The target is a dinitrogenase iron-molybdenum cofactor biosynthesis domain-containing protein, or possibly one domain of it. The site is a loop and the helix that follows it, and the binder is a nanobody.

Target sequence: MKVCIPIEGTMVSQHFGHTPEFLIVTIEDGKAVSRKVEKSPGHEPGLLPKLMASWGVTHVITGGLGRRALDMFEERNIRVISGVSGTADEALESFLGGKLVAGENMCDH

Starting nanobody: DVQLVESGGGLVQPGGSLRLSCAASESIISINQMAWYRQGPGEQRELVAVITTDGIPVYADSVKGRFTISRDNAKNMVYLLMSNLRPEDTAVYYCNRGWSAPWGQGTQVTVSS

Folding the sequences together gives this model.
């Protein structure tokens, strides 16, 4: 399992497509075994969902994302948990504990 | 900081080919992505292609099927093979590991009709 969290500093980004960085976490047996921060390659329509798929991402945890990106993730069977706030570490901990609840997607188009 | 130097640009006729090279000052094997960007006259810089450490490429729709990105981790090189070039491909091409400063000088590609 590989989780992508768009981040701004330590905080979960509210704007997946415009985030400066992504936290990429590899999970094995319910434990985070690798954590990497990746710079965004930039803002190109439709490219980021393809990139996440090529990285083997299975889950996206974000504050918000655009409808096009959501559709592309769903087409690739990548699960999206949106409406998440707070630090990326808090979101990841809640996800691993089975406590992470999707909130309203606050994407500004 | 890894330094990146672009080369291989030039003047080419429509339908022609060029191979761009990006030389890194240190090992790129631990860098999860390397990318090519371009900026045409009076235009914003745009992402062209990305390649992962495992060699999986992702392309912008405007260049898919015509451009090939590759990387040689042993030589610390990233390449962009451009085929079937069009006048709209005229730009300064940049190599980087993400959308962030610093940017190199780039390499000019000019496709003249």
């Amino acid at each position: 399992m590989k989780v992508c969290i768009p981040i701004e500093g330590t905080m979960v980004s509210q704007h997946f497509g415009h985030t400066p960085e992504f936290l990429i976490v590899t999970i094995e047996d319910g434990k985070a075994v690798s954590r990497k921060v990746e710079k965004s390659p930039g803002h190109e329509p439709g490219l980021l969902p393809k990139l996440m798929a090529s990285w083997g991402v299975t889950h996206v945890i974000t504050g918000g994302l655009g409808r096009r990106a959501l559709d592309m993730f769903e087409e690739r069977n990548i699960r999206v948990i949106s409406g998440v706030s707070g630090t990326a570490d808090e979101a990841l901990e809640s996800f691993l504990g089975g406590k992470l609840v999707a909130g309203e997607n606050m994407c500004d188009h | 900081d890894v330094q990146l130097v672009e080369s291989g640009g030039g003047l080419v006729q429509p339908g022609g080919s060029l191979r761009l090279s990006c030389a890194a000052s240190e090992s790129i094997i631990s860098i999860n992505q390397m990318a090519w960007y371009r900026q045409g006259p009076g235009e914003q810089r745009e992402l062209v292609a990305v390649i992962t450490t495992d060699g999986i490429p992702v392309y912008a729709d405007s260049v898919k099927g015509r451009f090939t990105i590759s990387r040689d981790n042993a030589k610390n090189m990233v390449y962009l093979l451009m085929s079937n070039l069009r006048p709209e491909d005229t730009a300064v091409y940049y190599c980087n590991r993400g959308w962030s400063a610093p940017w190199g000088q780039g390499t000019q590609v000019t496709v003249s009709s």

Residues are numbered sequentially along each chain, not by an antibody scheme. Nothing here is measured: the structures are computed, and every effect on binding is judged from a prediction model's rating of the interface. Each step mutates the incumbent, the best design so far.

## Step 1: I56T

The binder's I56, in CDR2, only grazes target S54. What does the smaller, polar side chain of I56T do?

It is predicted to be neutral, so the starting design stays. T56 rests against S54, but that contact apparently adds little.

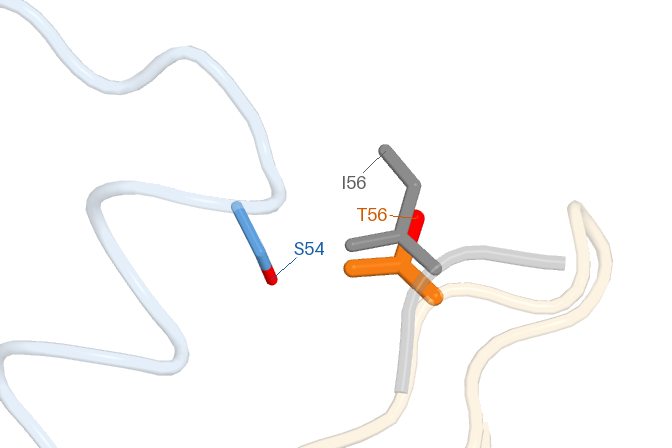
I56T beside target S54, with the old side chain gray, the new one orange and target residues blue. The close-ups each come from a single predicted structure, whose polar contacts are dashed; the description keeps to bonds found in a majority of the models.

## Step 2: T52E/V58L

In CDR2, T52 brushes target L51, S54 and W55, while V58 sits against target L47, K50 and L51. How does T52E/V58L fare?

It scores below the incumbent and is dropped. The model cannot place this variant reliably. Charge at 52 or crowding at 58 could be responsible.

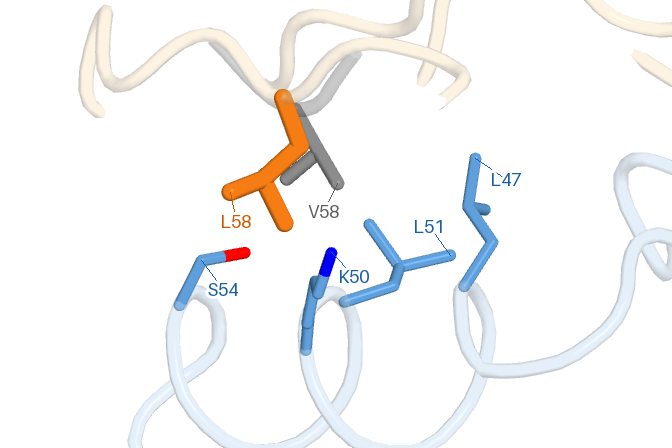
V58L with target L47, K50, L51 and S54, the variant laid onto the earlier design's pose.

## Step 3: Q33E

Q33, in CDR1, hydrogen-bonds to the backbone of target K39. What happens when Q33E turns its amide into an acid?

The variant is predicted to bind worse and is set aside. No dependable pose emerges, but glutamate cannot donate a hydrogen bond as glutamine does, and its charge may be costly to bury.

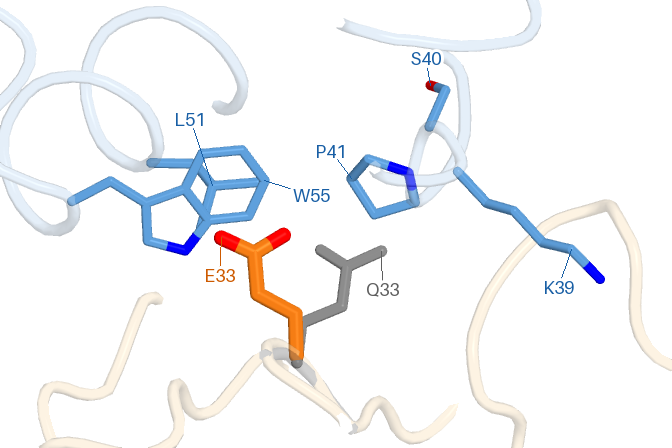
Q33E with target K39, S40, P41, L51 and W55, the variant laid onto the earlier design's pose.

## Step 4: Q33M

Take the same glutamine, still bonded to the backbone of target K39. What if Q33M makes it nonpolar?

The modelled interaction gets stronger, and this design becomes the incumbent. M33 gives up the hydrogen bond and lies against target P41 and W55. Those two rings probably suit a flexible hydrophobic chain better than an amide or an acid.

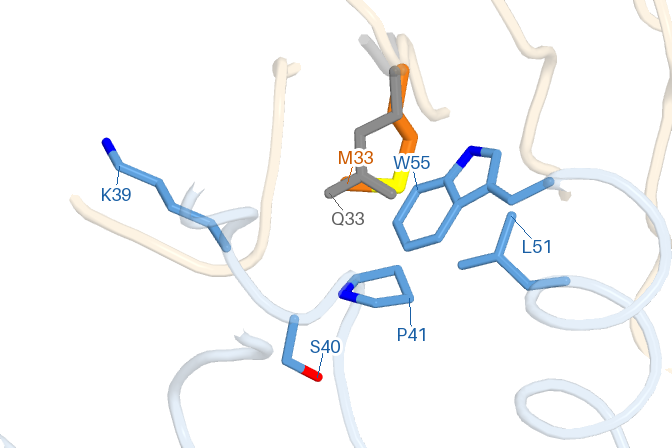
Q33M with target K39, S40, P41, L51 and W55.

## Step 5: N32L/T52D

N32, in CDR1, touches and hydrogen-bonds to target E38, and the binder's T52 now leans on target W55. Where does N32L/T52D lead?

It is predicted to bind far worse, and neither mutation is kept. There is no trustworthy pose to inspect. Leucine's side chain cannot make the hydrogen bond, and aspartate puts an acid at 52 as in step 2, so either may contribute.

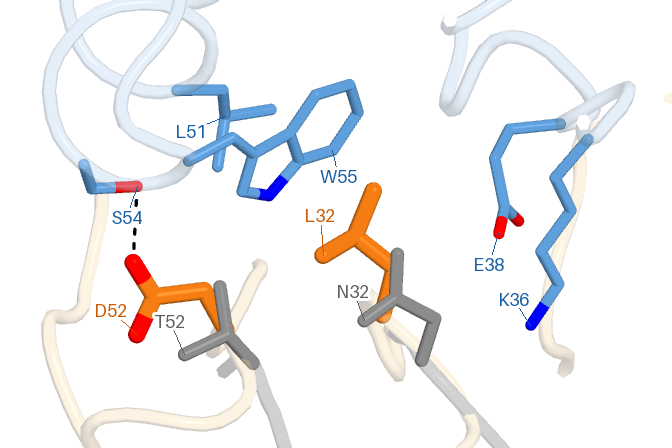
N32L/T52D with target K36, E38, L51, S54 and W55.

## Step 6: G98D/W99P

In CDR3, G98 skims target S40, while W99 makes a backbone-to-backbone hydrogen bond with S40 and rests on target G42. What should we expect of G98D/W99P?

The pair is predicted to be beneficial and is carried forward. D98 lies against target K39, and P99 against target P41. Elsewhere, binder V50 gains contact with P41 and binder Y59 gains a backbone hydrogen bond to target K50, while binder I56 eases off target S54.

Proline may stiffen CDR3, and aspartate may suit the nearby lysine, although no salt bridge appears. This step cannot divide the credit.

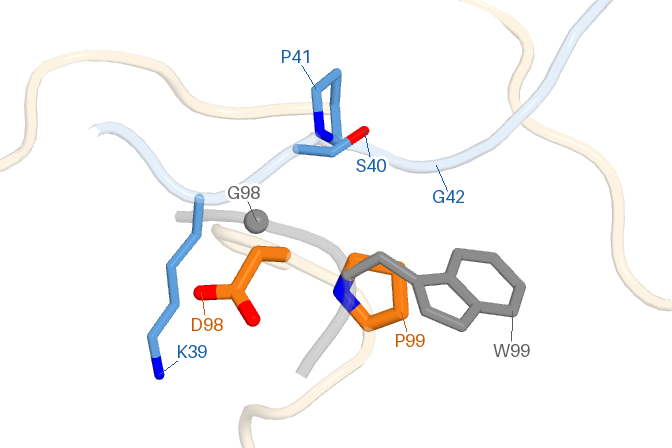
G98D/W99P with target K39, S40, P41 and G42.

## Step 7: I31K/I56V

I31, in CDR1, has no consistent target contact, and the binder's I56 only just reaches target S54. Does I31K/I56V make a difference?

It scores above the incumbent and replaces it. V56 settles against S54, K31 finds no steady partner, and binder N32 loses its hydrogen bond to target E38. Threonine at 56 also met S54 with no predicted gain, so the contacts do not explain this result.

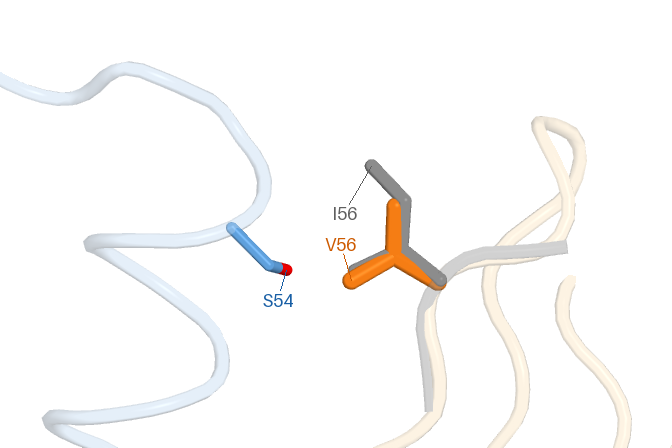
I56V beside target S54.

## Step 8: K31P/P99W

The binder's K31 has no regular partner on the target, whereas its P99 sits on target P41. What comes of K31P/P99W, which restores the original tryptophan?

The modelled interaction gets much weaker, and the incumbent stands. The variant has no reliable pose. Proline might distort CDR1, or tryptophan might undo the fit of CDR3 against P41.

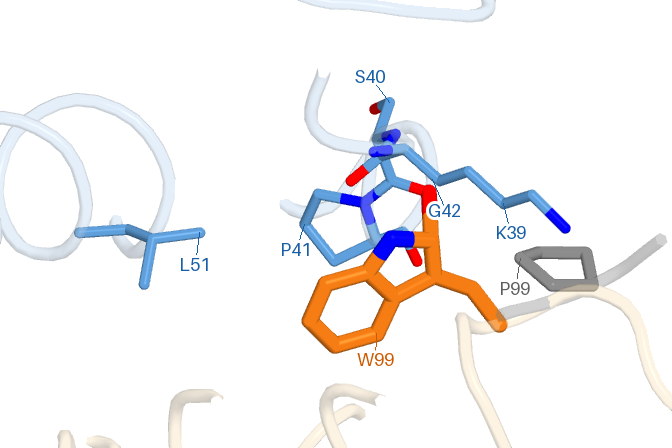
P99W with target K39, S40, P41, G42 and L51.

## Step 9: T52H/Y59R

In CDR2, T52 lightly touches target L51, S54 and W55, and Y59 has its backbone hydrogen bond to target K50. How does T52H/Y59R compare?

It scores far below the incumbent and is discarded. Yet H52 presses against both S54 and W55 and hydrogen-bonds to each, while R59 keeps the backbone bond. The contacts leave the drop unexplained, a reminder that extra hydrogen bonds need not mean better predicted binding.

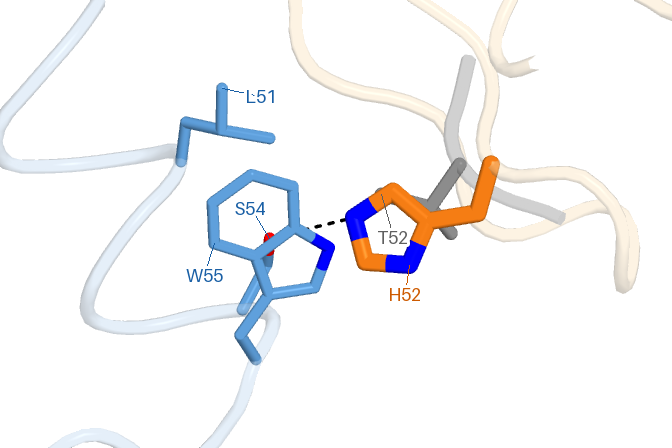
T52H with target L51, S54 and W55.

## Step 10: T52S/S100D

The binder's T52 still brushes target L51, S54 and W55, and S100, in CDR3, grazes target K39. Which way does T52S/S100D move things?

The pair is expected to hurt and is not kept. S52 retains only a faint touch on W55, and D100 still just grazes K39, forming no salt bridge. Losing threonine's methyl group or adding an unpaired charge could account for it.

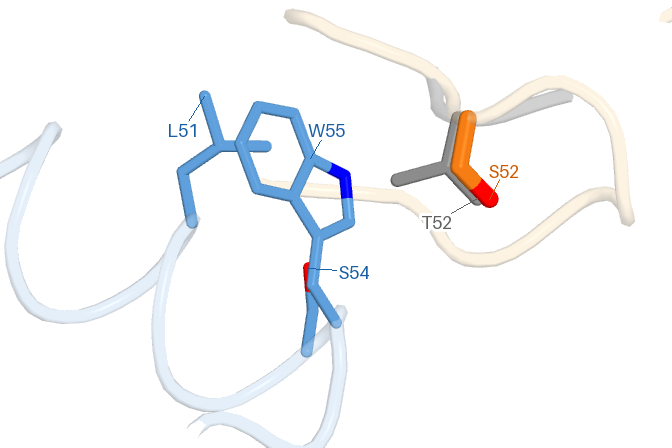
T52S with target L51, S54 and W55.

## Step 11: M33W/P99L

The binder's M33 nestles among target P41, L51 and W55, and its P99 also meets P41. What do the larger hydrophobic side chains of M33W/P99L bring?

They are predicted to be strongly deleterious, so the incumbent remains. The nanobody adopts a different pose: W33 contacts target E44 and L47 and hydrogen-bonds to the backbone of target P45, while L99 lies on target G46 and K50. Tryptophan may be too bulky for methionine's place, though losing the proline could also drive the shift.

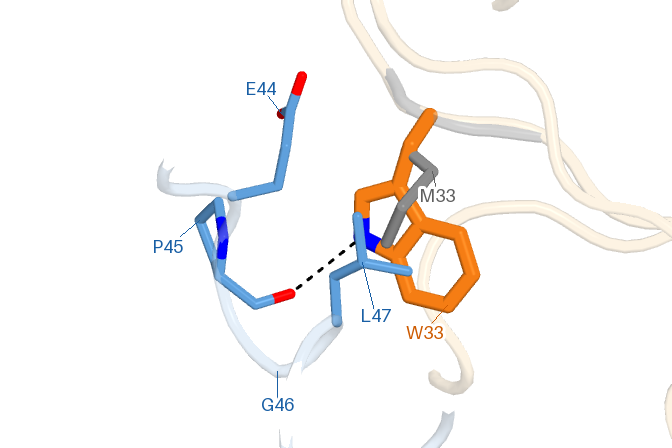
M33W with target E44, P45, G46 and L47, the old binder laid onto the new pose.

## Step 12: Y59R/D98V

The binder's Y59 bonds through its backbone to target K50, and its D98 rests on target K39. What is the effect of Y59R/D98V?

This variant is predicted to bind worse and is dropped. R59 keeps the backbone bond, and V98 contacts target K39 and P41. However, binder Y37 and P99 both lose their packing against P41, with P99 moving to K39. That rearrangement may be the cost, but Y59R, shared with step 9, is also a suspect.

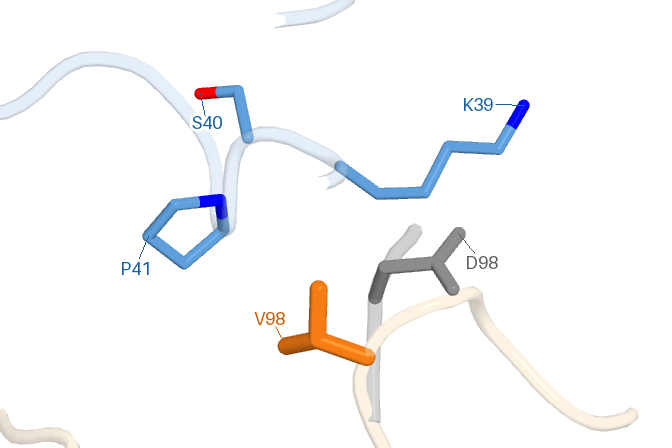
D98V with target K39, S40 and P41.

## Step 13: M33Q/D98G

The binder's M33 touches target P41, L51 and W55, and its D98 touches target K39. What if M33Q/D98G returns both to their starting identities?

The modelled interaction becomes far weaker, and neither reversion is kept. Q33 lies against L51 alone, G98 hardly reaches target S40, and binder P99 picks up target G42. Thinner packing around P41 and W55 is a likely cause, in line with step 4, though the lost K39 contact may add to it.

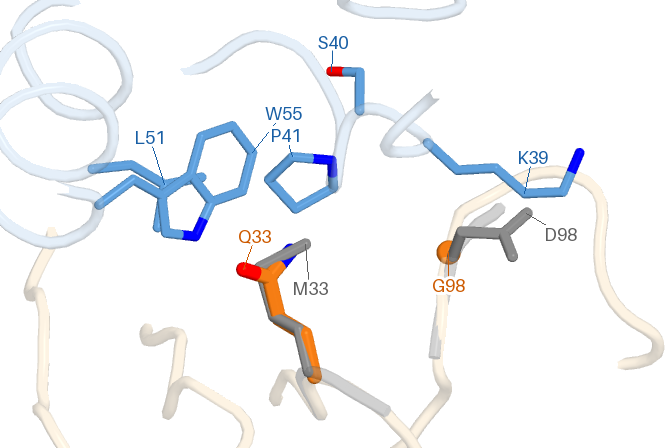
M33Q/D98G with target K39, S40, P41, L51 and W55.

## Step 14: V58G

The binder's V58 sits against L47, K50 and L51 on the target helix. What follows when V58G removes its side chain?

Predicted binding is far worse, so valine stays. G58 keeps only a glancing contact with target L47, and binder Y59 loses its backbone bond to K50. Valine probably both covers the helix's nonpolar face and steadies the neighbouring binder backbone.

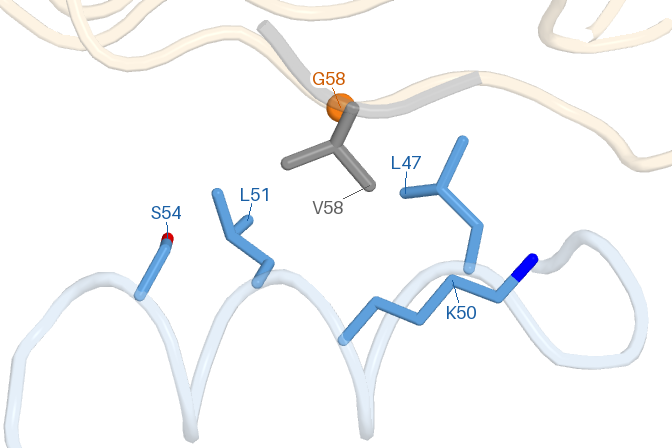
V58G with target L47, K50, L51 and S54.

## Step 15: D98G/P99F

In CDR3, D98 leans on target K39 and P99 on target P41. How does D98G/P99F, a glycine followed by an aromatic residue, perform?

It scores below the incumbent, which is retained. G98 skims target S40 and P41, while F99 bonds backbone to backbone with S40 and rests on target G42. This resembles the starting arrangement, which seems less favorable than packing against K39 and P41.

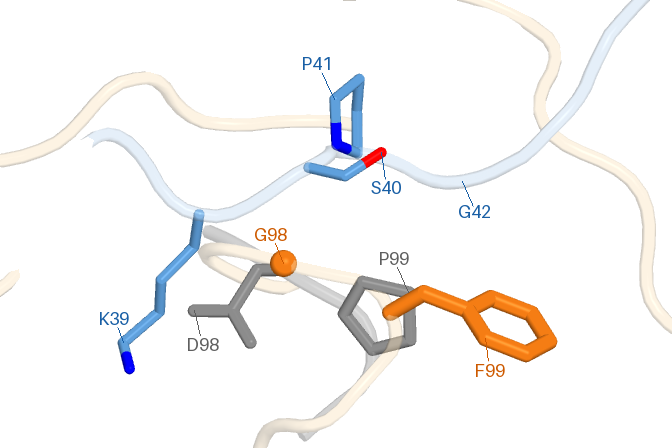
D98G/P99F with target K39, S40, P41 and G42.

## Step 16: D98G/P99L

Start again from binder D98 on target K39 and binder P99 on target P41. What about D98G/P99L, with an aliphatic side chain at 99?

The change is expected to hurt and is not adopted. G98 makes only slight contact with target S40, and L99 lies on target G42. Again CDR3 gives up its packing on K39 and P41, perhaps because the loop is more flexible.

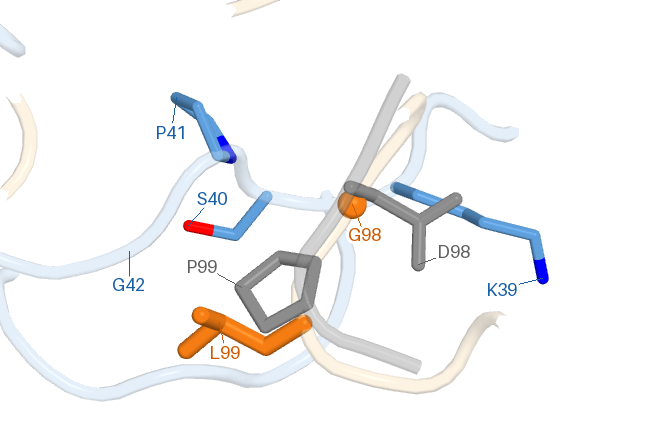
D98G/P99L with target K39, S40, P41 and G42.

## What the predictions favor

The best design is the incumbent from step 7, carrying I31K/Q33M/I56V/G98D/W99P. It is predicted to bind far better than the start, and its interface is modelled with confidence.

Final nanobody: DVQLVESGGGLVQPGGSLRLSCAASESIISKNMMAWYRQGPGEQRELVAVITTDGVPVYADSVKGRFTISRDNAKNMVYLLMSNLRPEDTAVYYCNRDPSAPWGQGTQVTVSS

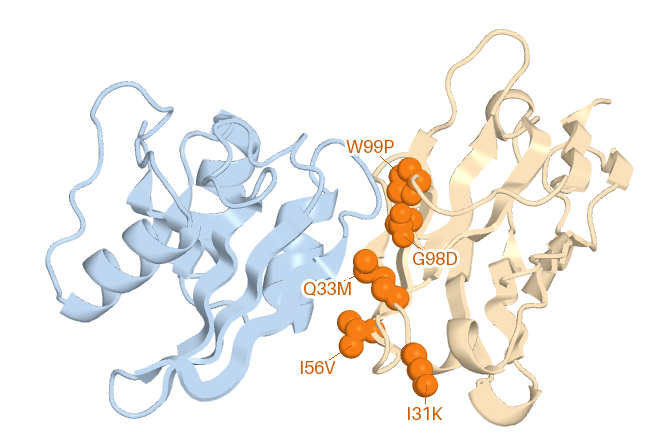
The whole final complex, with the target pale blue, the binder pale orange and the side chains that differ from the start as orange spheres.

So what does this target want? The predictions favor nonpolar packing around target P41, supplied by binder M33, Y37, L47, V50 and P99, with Y37 also hydrogen-bonding to its backbone. At binder position 33, methionine, which also reaches target L51 and W55, is preferred to glutamine or glutamate.

Against the target helix, they favor a compact hydrophobic residue at binder position 58, with valine far ahead of glycine, beside the backbone bond from binder Y59 to target K50. In CDR3 they favor D98 and P99 together, against target K39 and P41. Binder D61 forms salt bridges with target K50 and R68, while binder E46 and K64 sit near like charges, target E44 and K50 respectively. No step tests those three binder positions.

The predictions argue most directly against an acid at binder position 33 and against stripping the side chain from 58. Tryptophan at 33, arginine at 59 and replacements of T52, D98 or P99 also look best avoided, though each was tried only alongside another mutation.